# Fitting a minibinder to the RNA-binding domain of ribonuclease 3

The double-stranded RNA-binding domain (DRBM) of ribonuclease 3 from Mycolicibacterium paratuberculosis presents an exposed sheet with a helix beside its edge. This surface mixes valines, threonines, glutamates and a tyrosine, and an 88-residue minibinder is modelled across it. All structures and binding effects here are computed predictions, so experiments might tell a different story.

Target sequence: DWKTSLQELTAARGMGAPSYLVTSTGPDHDKEFTAVVVVADTEYGTGVGRSKKEAEQKAAAATWKALDV

Starting binder: QSPGERMAAEHALRNLMRQLEKLLRAYKAGELSEEELARKLEKLVKVARGASEFVPERFWDEAERIVREKGPEEAIKEIYRLAERELQ

Each candidate is made from the best design so far, called the baseline, and compared with it.

## The sheet around target Glu43 and Tyr44

Q: What happens with asparagine in place of the binder's Gln19 and glutamine in place of Ala51?

A: Predicted affinity decreases. In the starting binder, Gln19 on the first helix grazes target Thr42, while Ala51 on the second rests against target Tyr44. The candidate cannot be placed reliably on the target. Glutamine may be too large for alanine's space, though neither change is tested alone.

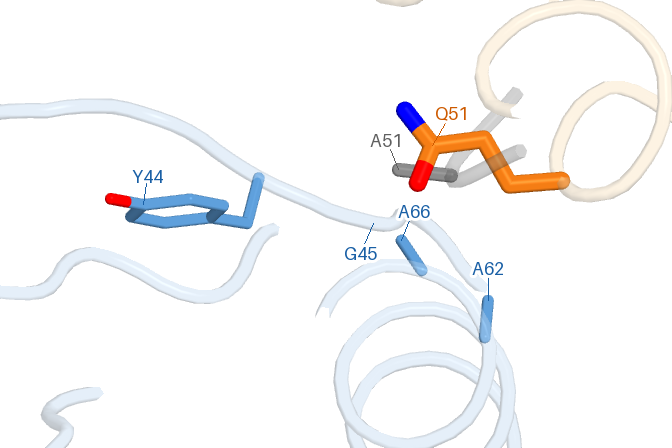
Glutamine in place of Ala51 near target Tyr44, Gly45, Ala62 and Ala66, with the old side chain gray, the new one orange and target residues blue. Each close-up shows one of several predicted models, with close polar atoms joined by dashes; the description keeps to bonds found in a majority of the models.

Q: How about arginine in place of His11 and glutamine in place of Glu53?

A: This candidate comes out ahead in the prediction and becomes the baseline. On the first helix, Arg11 keeps histidine's packing against target Val36 and turns a hydrogen bond with target Glu43 into a salt bridge. In a binder loop, Gln53 hydrogen-bonds to the backbone of target Thr46, where glutamate had no steady partner. An amide can donate a hydrogen bond, unlike a carboxylate, so either change could contribute.

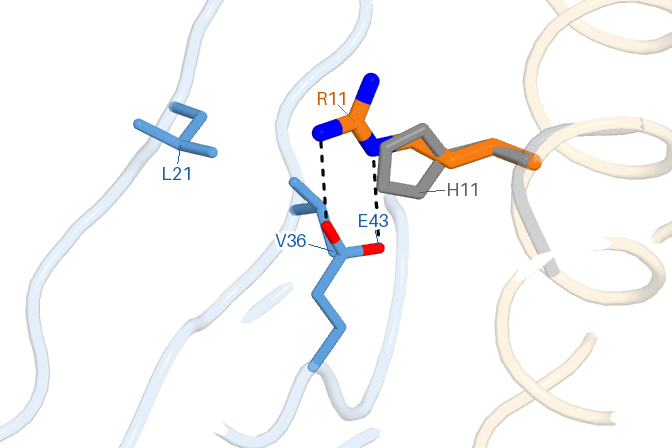
Arginine in place of His11, with target Leu21, Val36 and Glu43.

Q: What follows from serine in place of Asn15 and proline in place of Gln19?

A: A large predicted loss follows. Binder Asn15 hydrogen-bonds to the backbone of target Glu43, and Gln19 brushes target Thr42 and Glu43. The candidate's position is uncertain. Serine may be too short to reach, and proline may distort the first helix.

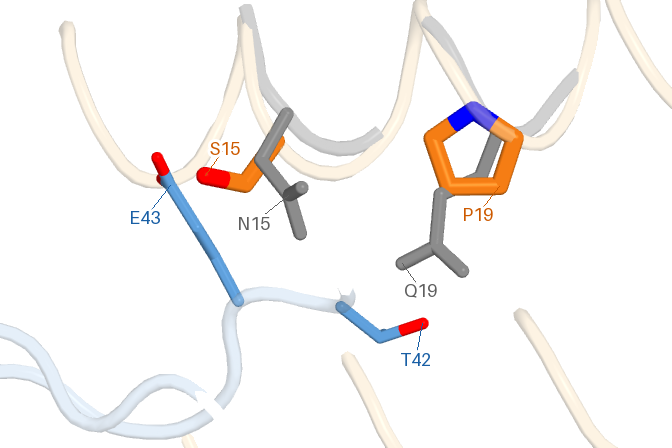
Serine in place of Asn15 and proline in place of Gln19, overlaid on the baseline pose near target Thr42 and Glu43.

Q: And asparagine in place of Arg11, with isoleucine in place of Gln19?

A: The pair comes out far behind in the prediction, without a dependable binding arrangement. Asparagine lacks the charge and reach that arginine brings to target Glu43 and Val36. That is a plausible cause, but isoleucine also alters the light contact with target Thr42 and Glu43.

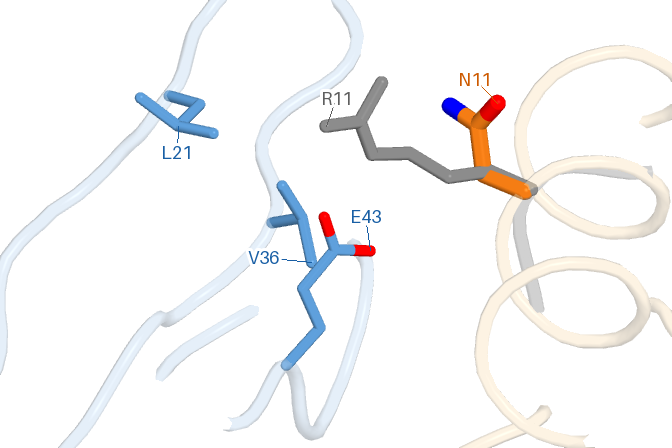
Asparagine in place of Arg11, overlaid on the baseline pose beside target Leu21, Val36 and Glu43.

Q: What does isoleucine in place of Asn15 do alone?

A: Predicted affinity decreases sharply, and the binder's placement becomes unclear. Isoleucine's hydrocarbon side chain cannot reproduce asparagine's hydrogen bond to the backbone of target Glu43, which suggests that this polar link helps hold the first helix against the sheet.

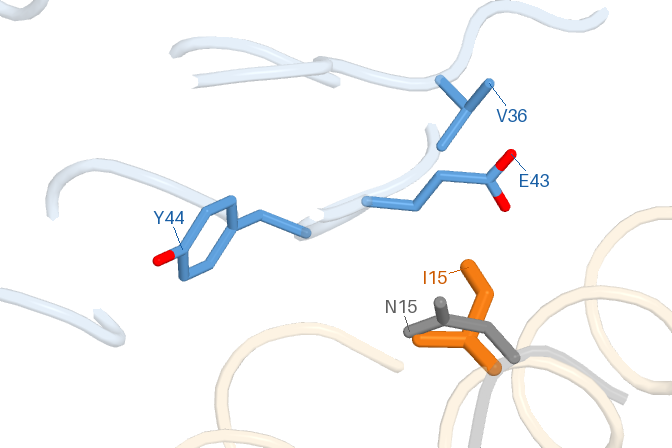
Isoleucine in place of Asn15, near target Val36, Glu43 and Tyr44.

## Along the strand to target Val48

Q: How does the binder fare with valine in place of Ala8 and isoleucine in place of Val47?

A: It falls behind in the prediction. Ala8 on the first helix sits against target Thr46, and Val47 on the second against target Tyr44. Both changes add bulk where surfaces already meet, so crowding is possible, but no trustworthy pose shows it.

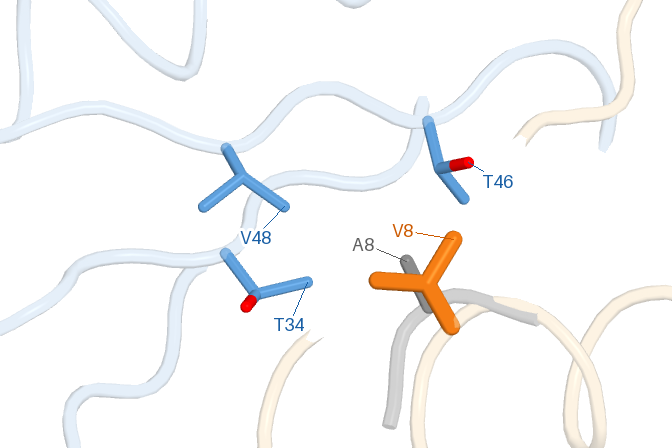
Valine in place of Ala8, facing target Thr34, Thr46 and Val48.

Q: What about methionine in place of Glu5?

A: Predicted affinity is essentially unchanged, and the baseline stays. Glu5, early in the first helix, lies against target Val48, whereas methionine only skims that residue and target Glu32. The negative charge appears dispensable when another flexible chain takes its place.

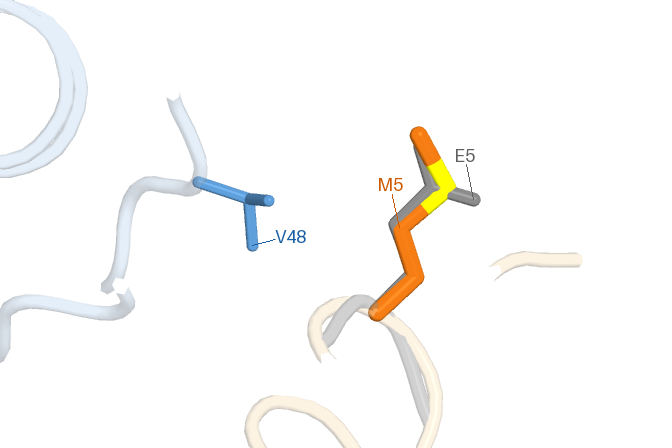
Methionine in place of Glu5, beside target Val48.

Q: And tryptophan in place of Glu5?

A: The predicted loss is large. Glutamate's contact with target Val48 gives way to a complex with no settled geometry. Since methionine is tolerated, the likelier problem is tryptophan's broad, rigid ring rather than the missing charge.

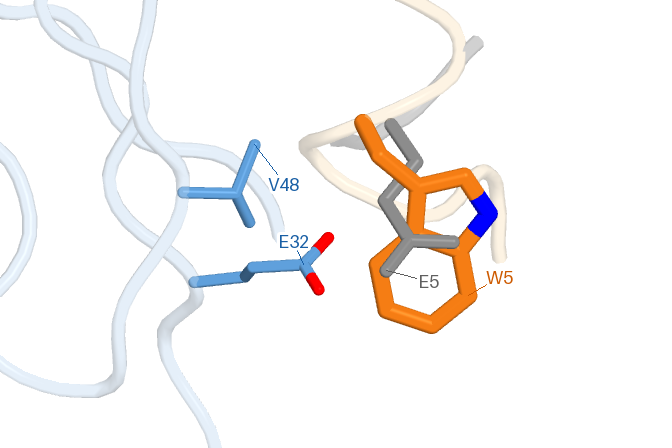
Tryptophan in place of Glu5, overlaid on the baseline pose near target Glu32 and Val48.

Q: What comes of isoleucine in place of Ala51?

A: It comes out far behind in the prediction. Alanine's methyl group fits against target Tyr44, while the isoleucine candidate has no reliable fit. Together with the earlier glutamine candidate, this suggests little spare room at this point on the second helix.

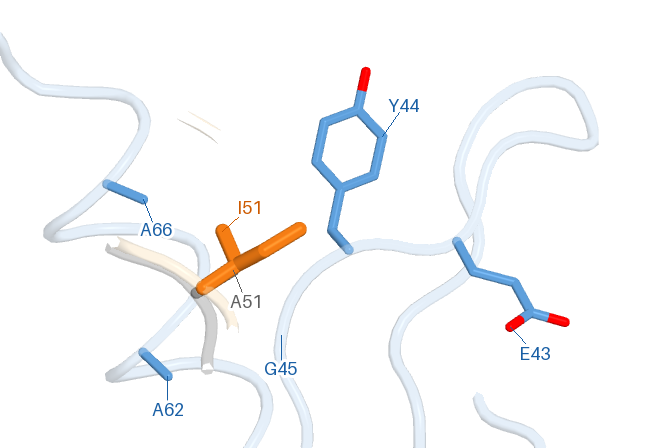
Isoleucine in place of Ala51, among target Tyr44, Gly45, Ala62 and Ala66.

Q: What if the binder has asparagine in place of Ala8 and tyrosine in place of Asn15?

A: Predicted affinity decreases steeply. These first-helix positions normally meet target Thr46 and the backbone of target Glu43. Larger side chains could push the helix off the sheet, although the new contacts are too uncertain to tell.

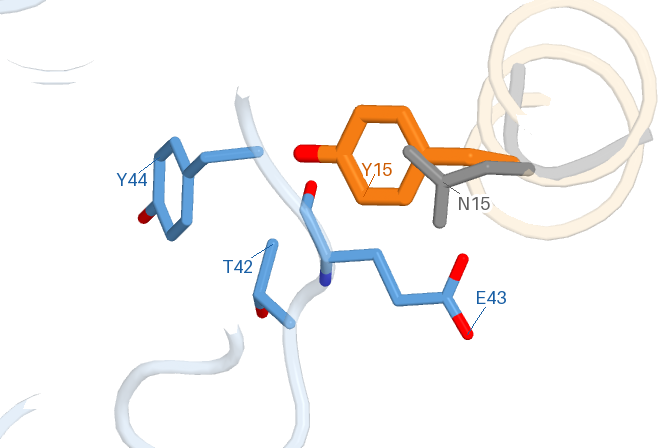
Tyrosine in place of Asn15, overlaid on the baseline pose by target Thr42, Glu43 and Tyr44.

## The target helix and neighbouring sheet edge

Q: What is the effect of alanine in place of Gly50?

A: The result is a large predicted gain, and alanine joins the baseline. Glycine, on the binder's second helix, hardly reaches target Ala62 and Ala66. The added methyl group settles against Ala66, and binder Lys43 gains a hydrogen bond to the backbone of target Val69. Alanine probably fills a small gap, and may also steady the helix because it is less flexible than glycine.

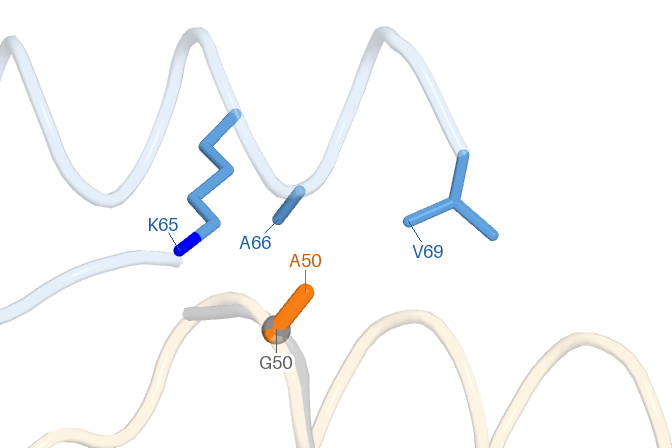
Alanine in place of Gly50, facing target Lys65, Ala66 and Val69.

Q: How does leucine in place of Val47 compare?

A: The prediction puts it far behind. Leucine still contacts target Tyr44, as valine does, but binder Lys43 loses its bond to the backbone of target Val69. The longer side chain may shift the second helix, disturbing a neighbouring contact while keeping its own.

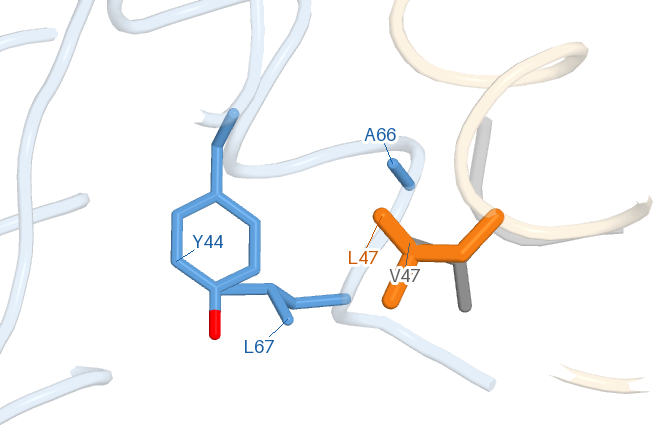
Leucine in place of Val47, with target Tyr44, Ala66 and Leu67.

Q: What happens with methionine in place of both Glu5 and Phe54?

A: There is a large predicted loss. Both positions touch target Val48 before and after, so the contacts do not explain it. Methionine at position 5 made little difference on an earlier baseline, which tentatively points to losing the aromatic ring of Phe54 in the binder's loop.

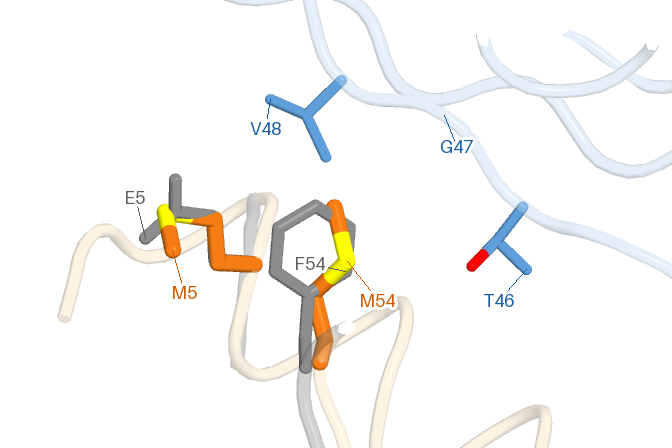
Methionine in place of Glu5 and Phe54, near target Thr46, Gly47 and Val48.

Q: What about glutamate in place of Pro3 and lysine in place of Ala50?

A: Predicted affinity decreases greatly. At the start of the first helix, proline's faint contact with target Glu32 is exchanged for glutamate packing against target Thr25. Lysine still meets target Ala66, but the bond from binder Lys43 to target Val69 disappears. A long, charged chain may suit that small gap poorly, though removing proline could also matter.

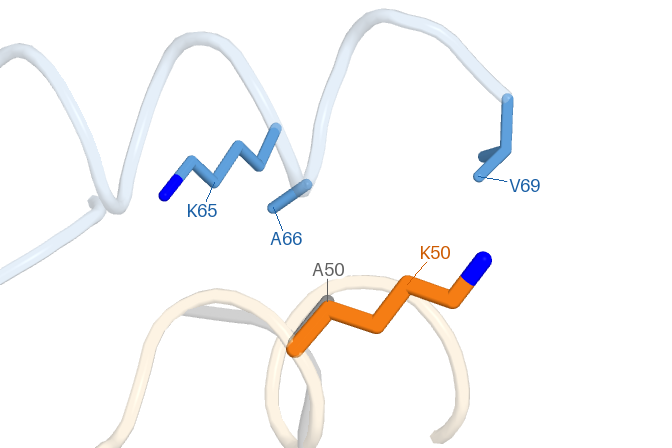
Lysine in place of Ala50, beside target Lys65, Ala66 and Val69.

## The sheet beneath the binder's N-terminal end

Q: What do alanine in place of Gly4 and serine in place of Ala12 bring?

A: They bring a predicted gain, and both first-helix changes are carried forward. Gly4 makes backbone hydrogen bonds to target Glu32 and Thr34. Alanine keeps only the Thr34 bond but adds packing against target Glu32 and Val48. Ser12 grazes target Thr46, where Ala12 had no lasting contact. The new packing is an appealing explanation, but the contributions cannot be separated.

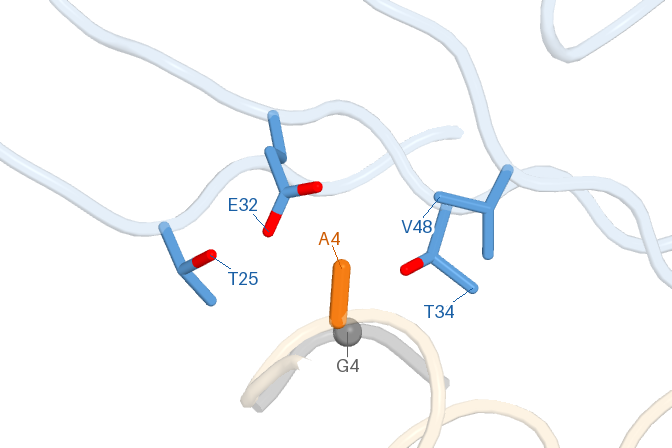
Alanine in place of Gly4, among target Thr25, Glu32, Thr34 and Val48.

Q: How about glutamine in place of both Ala8 and Phe54?

A: This candidate lands far behind in the prediction, with no convincing pose. In the current baseline, Ala8 lightly touches target Thr34, Thr46 and Val48, and Phe54 leans on that same valine. Glutamine may be too bulky at the first position and too polar at the second.

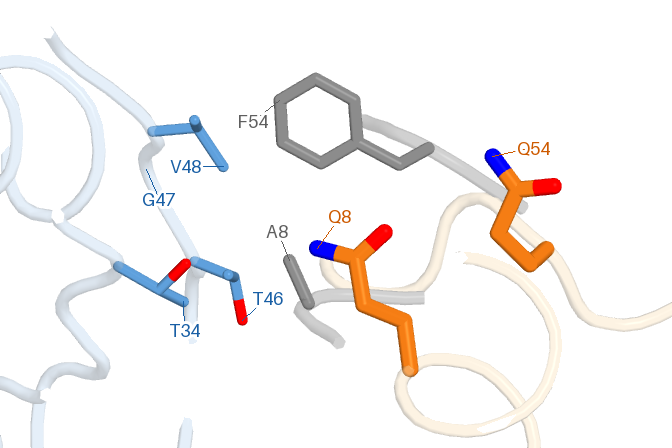
Glutamine in place of Ala8 and Phe54, with target Thr34, Thr46, Gly47 and Val48.

Q: What does methionine in place of Gln1 do?

A: The prediction is about level, so Gln1 stays. Neither residue makes steady contact with the target from the binder's tip, which probably explains the indifference.

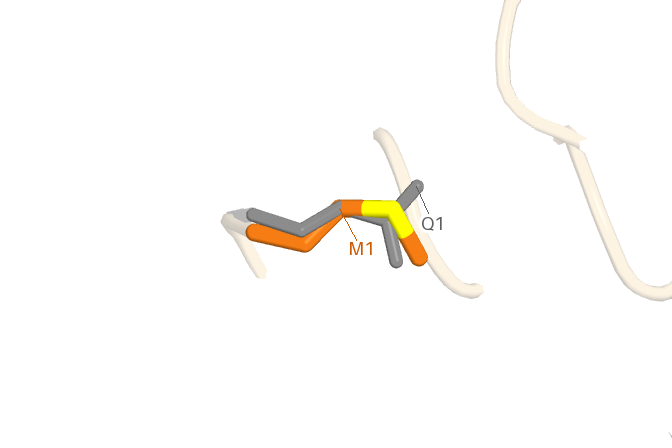
Methionine in place of Gln1, with no target residue close enough to be drawn.

## The sheet edge beside the binder's loop

Q: What follows from serine in place of Gln19 and threonine in place of Phe54?

A: Predicted affinity decreases. Serine loses glutamine's light touch on target Thr42 and Glu43, and threonine scarcely reaches target Val48, which phenylalanine covered. Binder Arg18 loses its salt bridge with target Glu43, while Asn15 bonds to that glutamate's side chain instead of its backbone. Binder Val47 gains packing against target Val69, apparently too little to compensate.

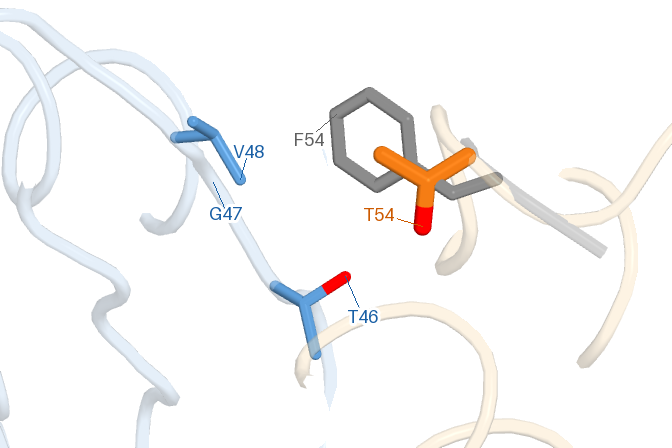
Threonine in place of Phe54, near target Thr46, Gly47 and Val48.

Q: And tyrosine in place of Val47, with isoleucine in place of Gln53?

A: The pair gives a large predicted loss. Position 47 moves its packing from target Tyr44 to Val69, and isoleucine drops glutamine's hydrogen bond to the backbone of target Thr46. Binder Lys43 and Ala51 also lose their bonds to the target backbone, at Val69 and Thr46 respectively. Extra bulk and a missing polar group may both contribute.

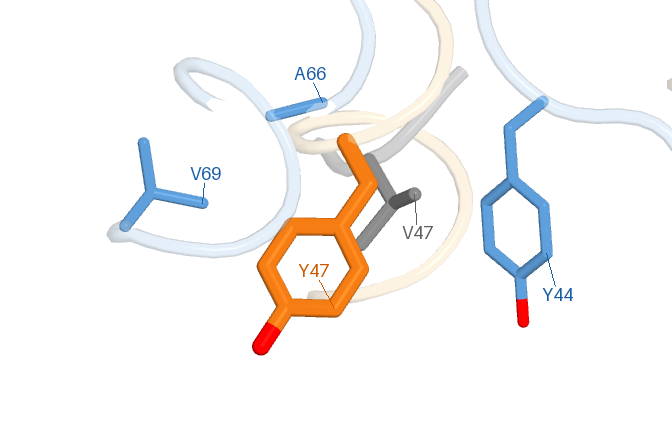
Tyrosine in place of Val47, beside target Tyr44, Ala66 and Val69.

## The whole interface

The best design carries alanine in place of Gly4 and Gly50, arginine in place of His11, serine in place of Ala12 and glutamine in place of Glu53. It comes out far ahead of the start in the prediction, with a confidently modelled interface.

Final binder: QSPAERMAAERSLRNLMRQLEKLLRAYKAGELSEEELARKLEKLVKVARAASQFVPERFWDEAERIVREKGPEEAIKEIYRLAERELQ

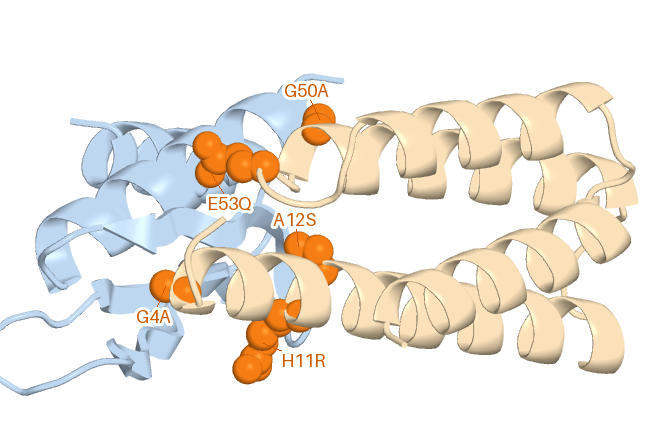
The final complex, with the target pale blue, the binder pale orange and side chains that differ from the start as orange spheres.

Against this target, the predictions favor polar side chains along the sheet. Binder Arg11 and Arg18 offer positive charge to target Glu43, while the amides of Asn15 and Gln53 reach the target backbone at Glu43 and Thr46. Further hydrogen bonds join binder Ser2 to target Glu32, and binder Lys43 to target Val69.

For packing, they favor small residues where the helices lie close: alanine at binder positions 4, 8, 50 and 51, and valine at 47. Ala50 has the clearest individual support. Phe54 supplies an aromatic surface for target Val48, and binder Met7 rests on target Thr25.

The predictions argue against extra bulk at binder positions 47 and 51, tryptophan at 5 and isoleucine at 15. Paired changes also suggest caution about enlarging Ala8 or Ala50, or replacing Arg11 or Phe54. The modelled surface appears to favor a close fit, with small side chains that let the polar groups reach their partners.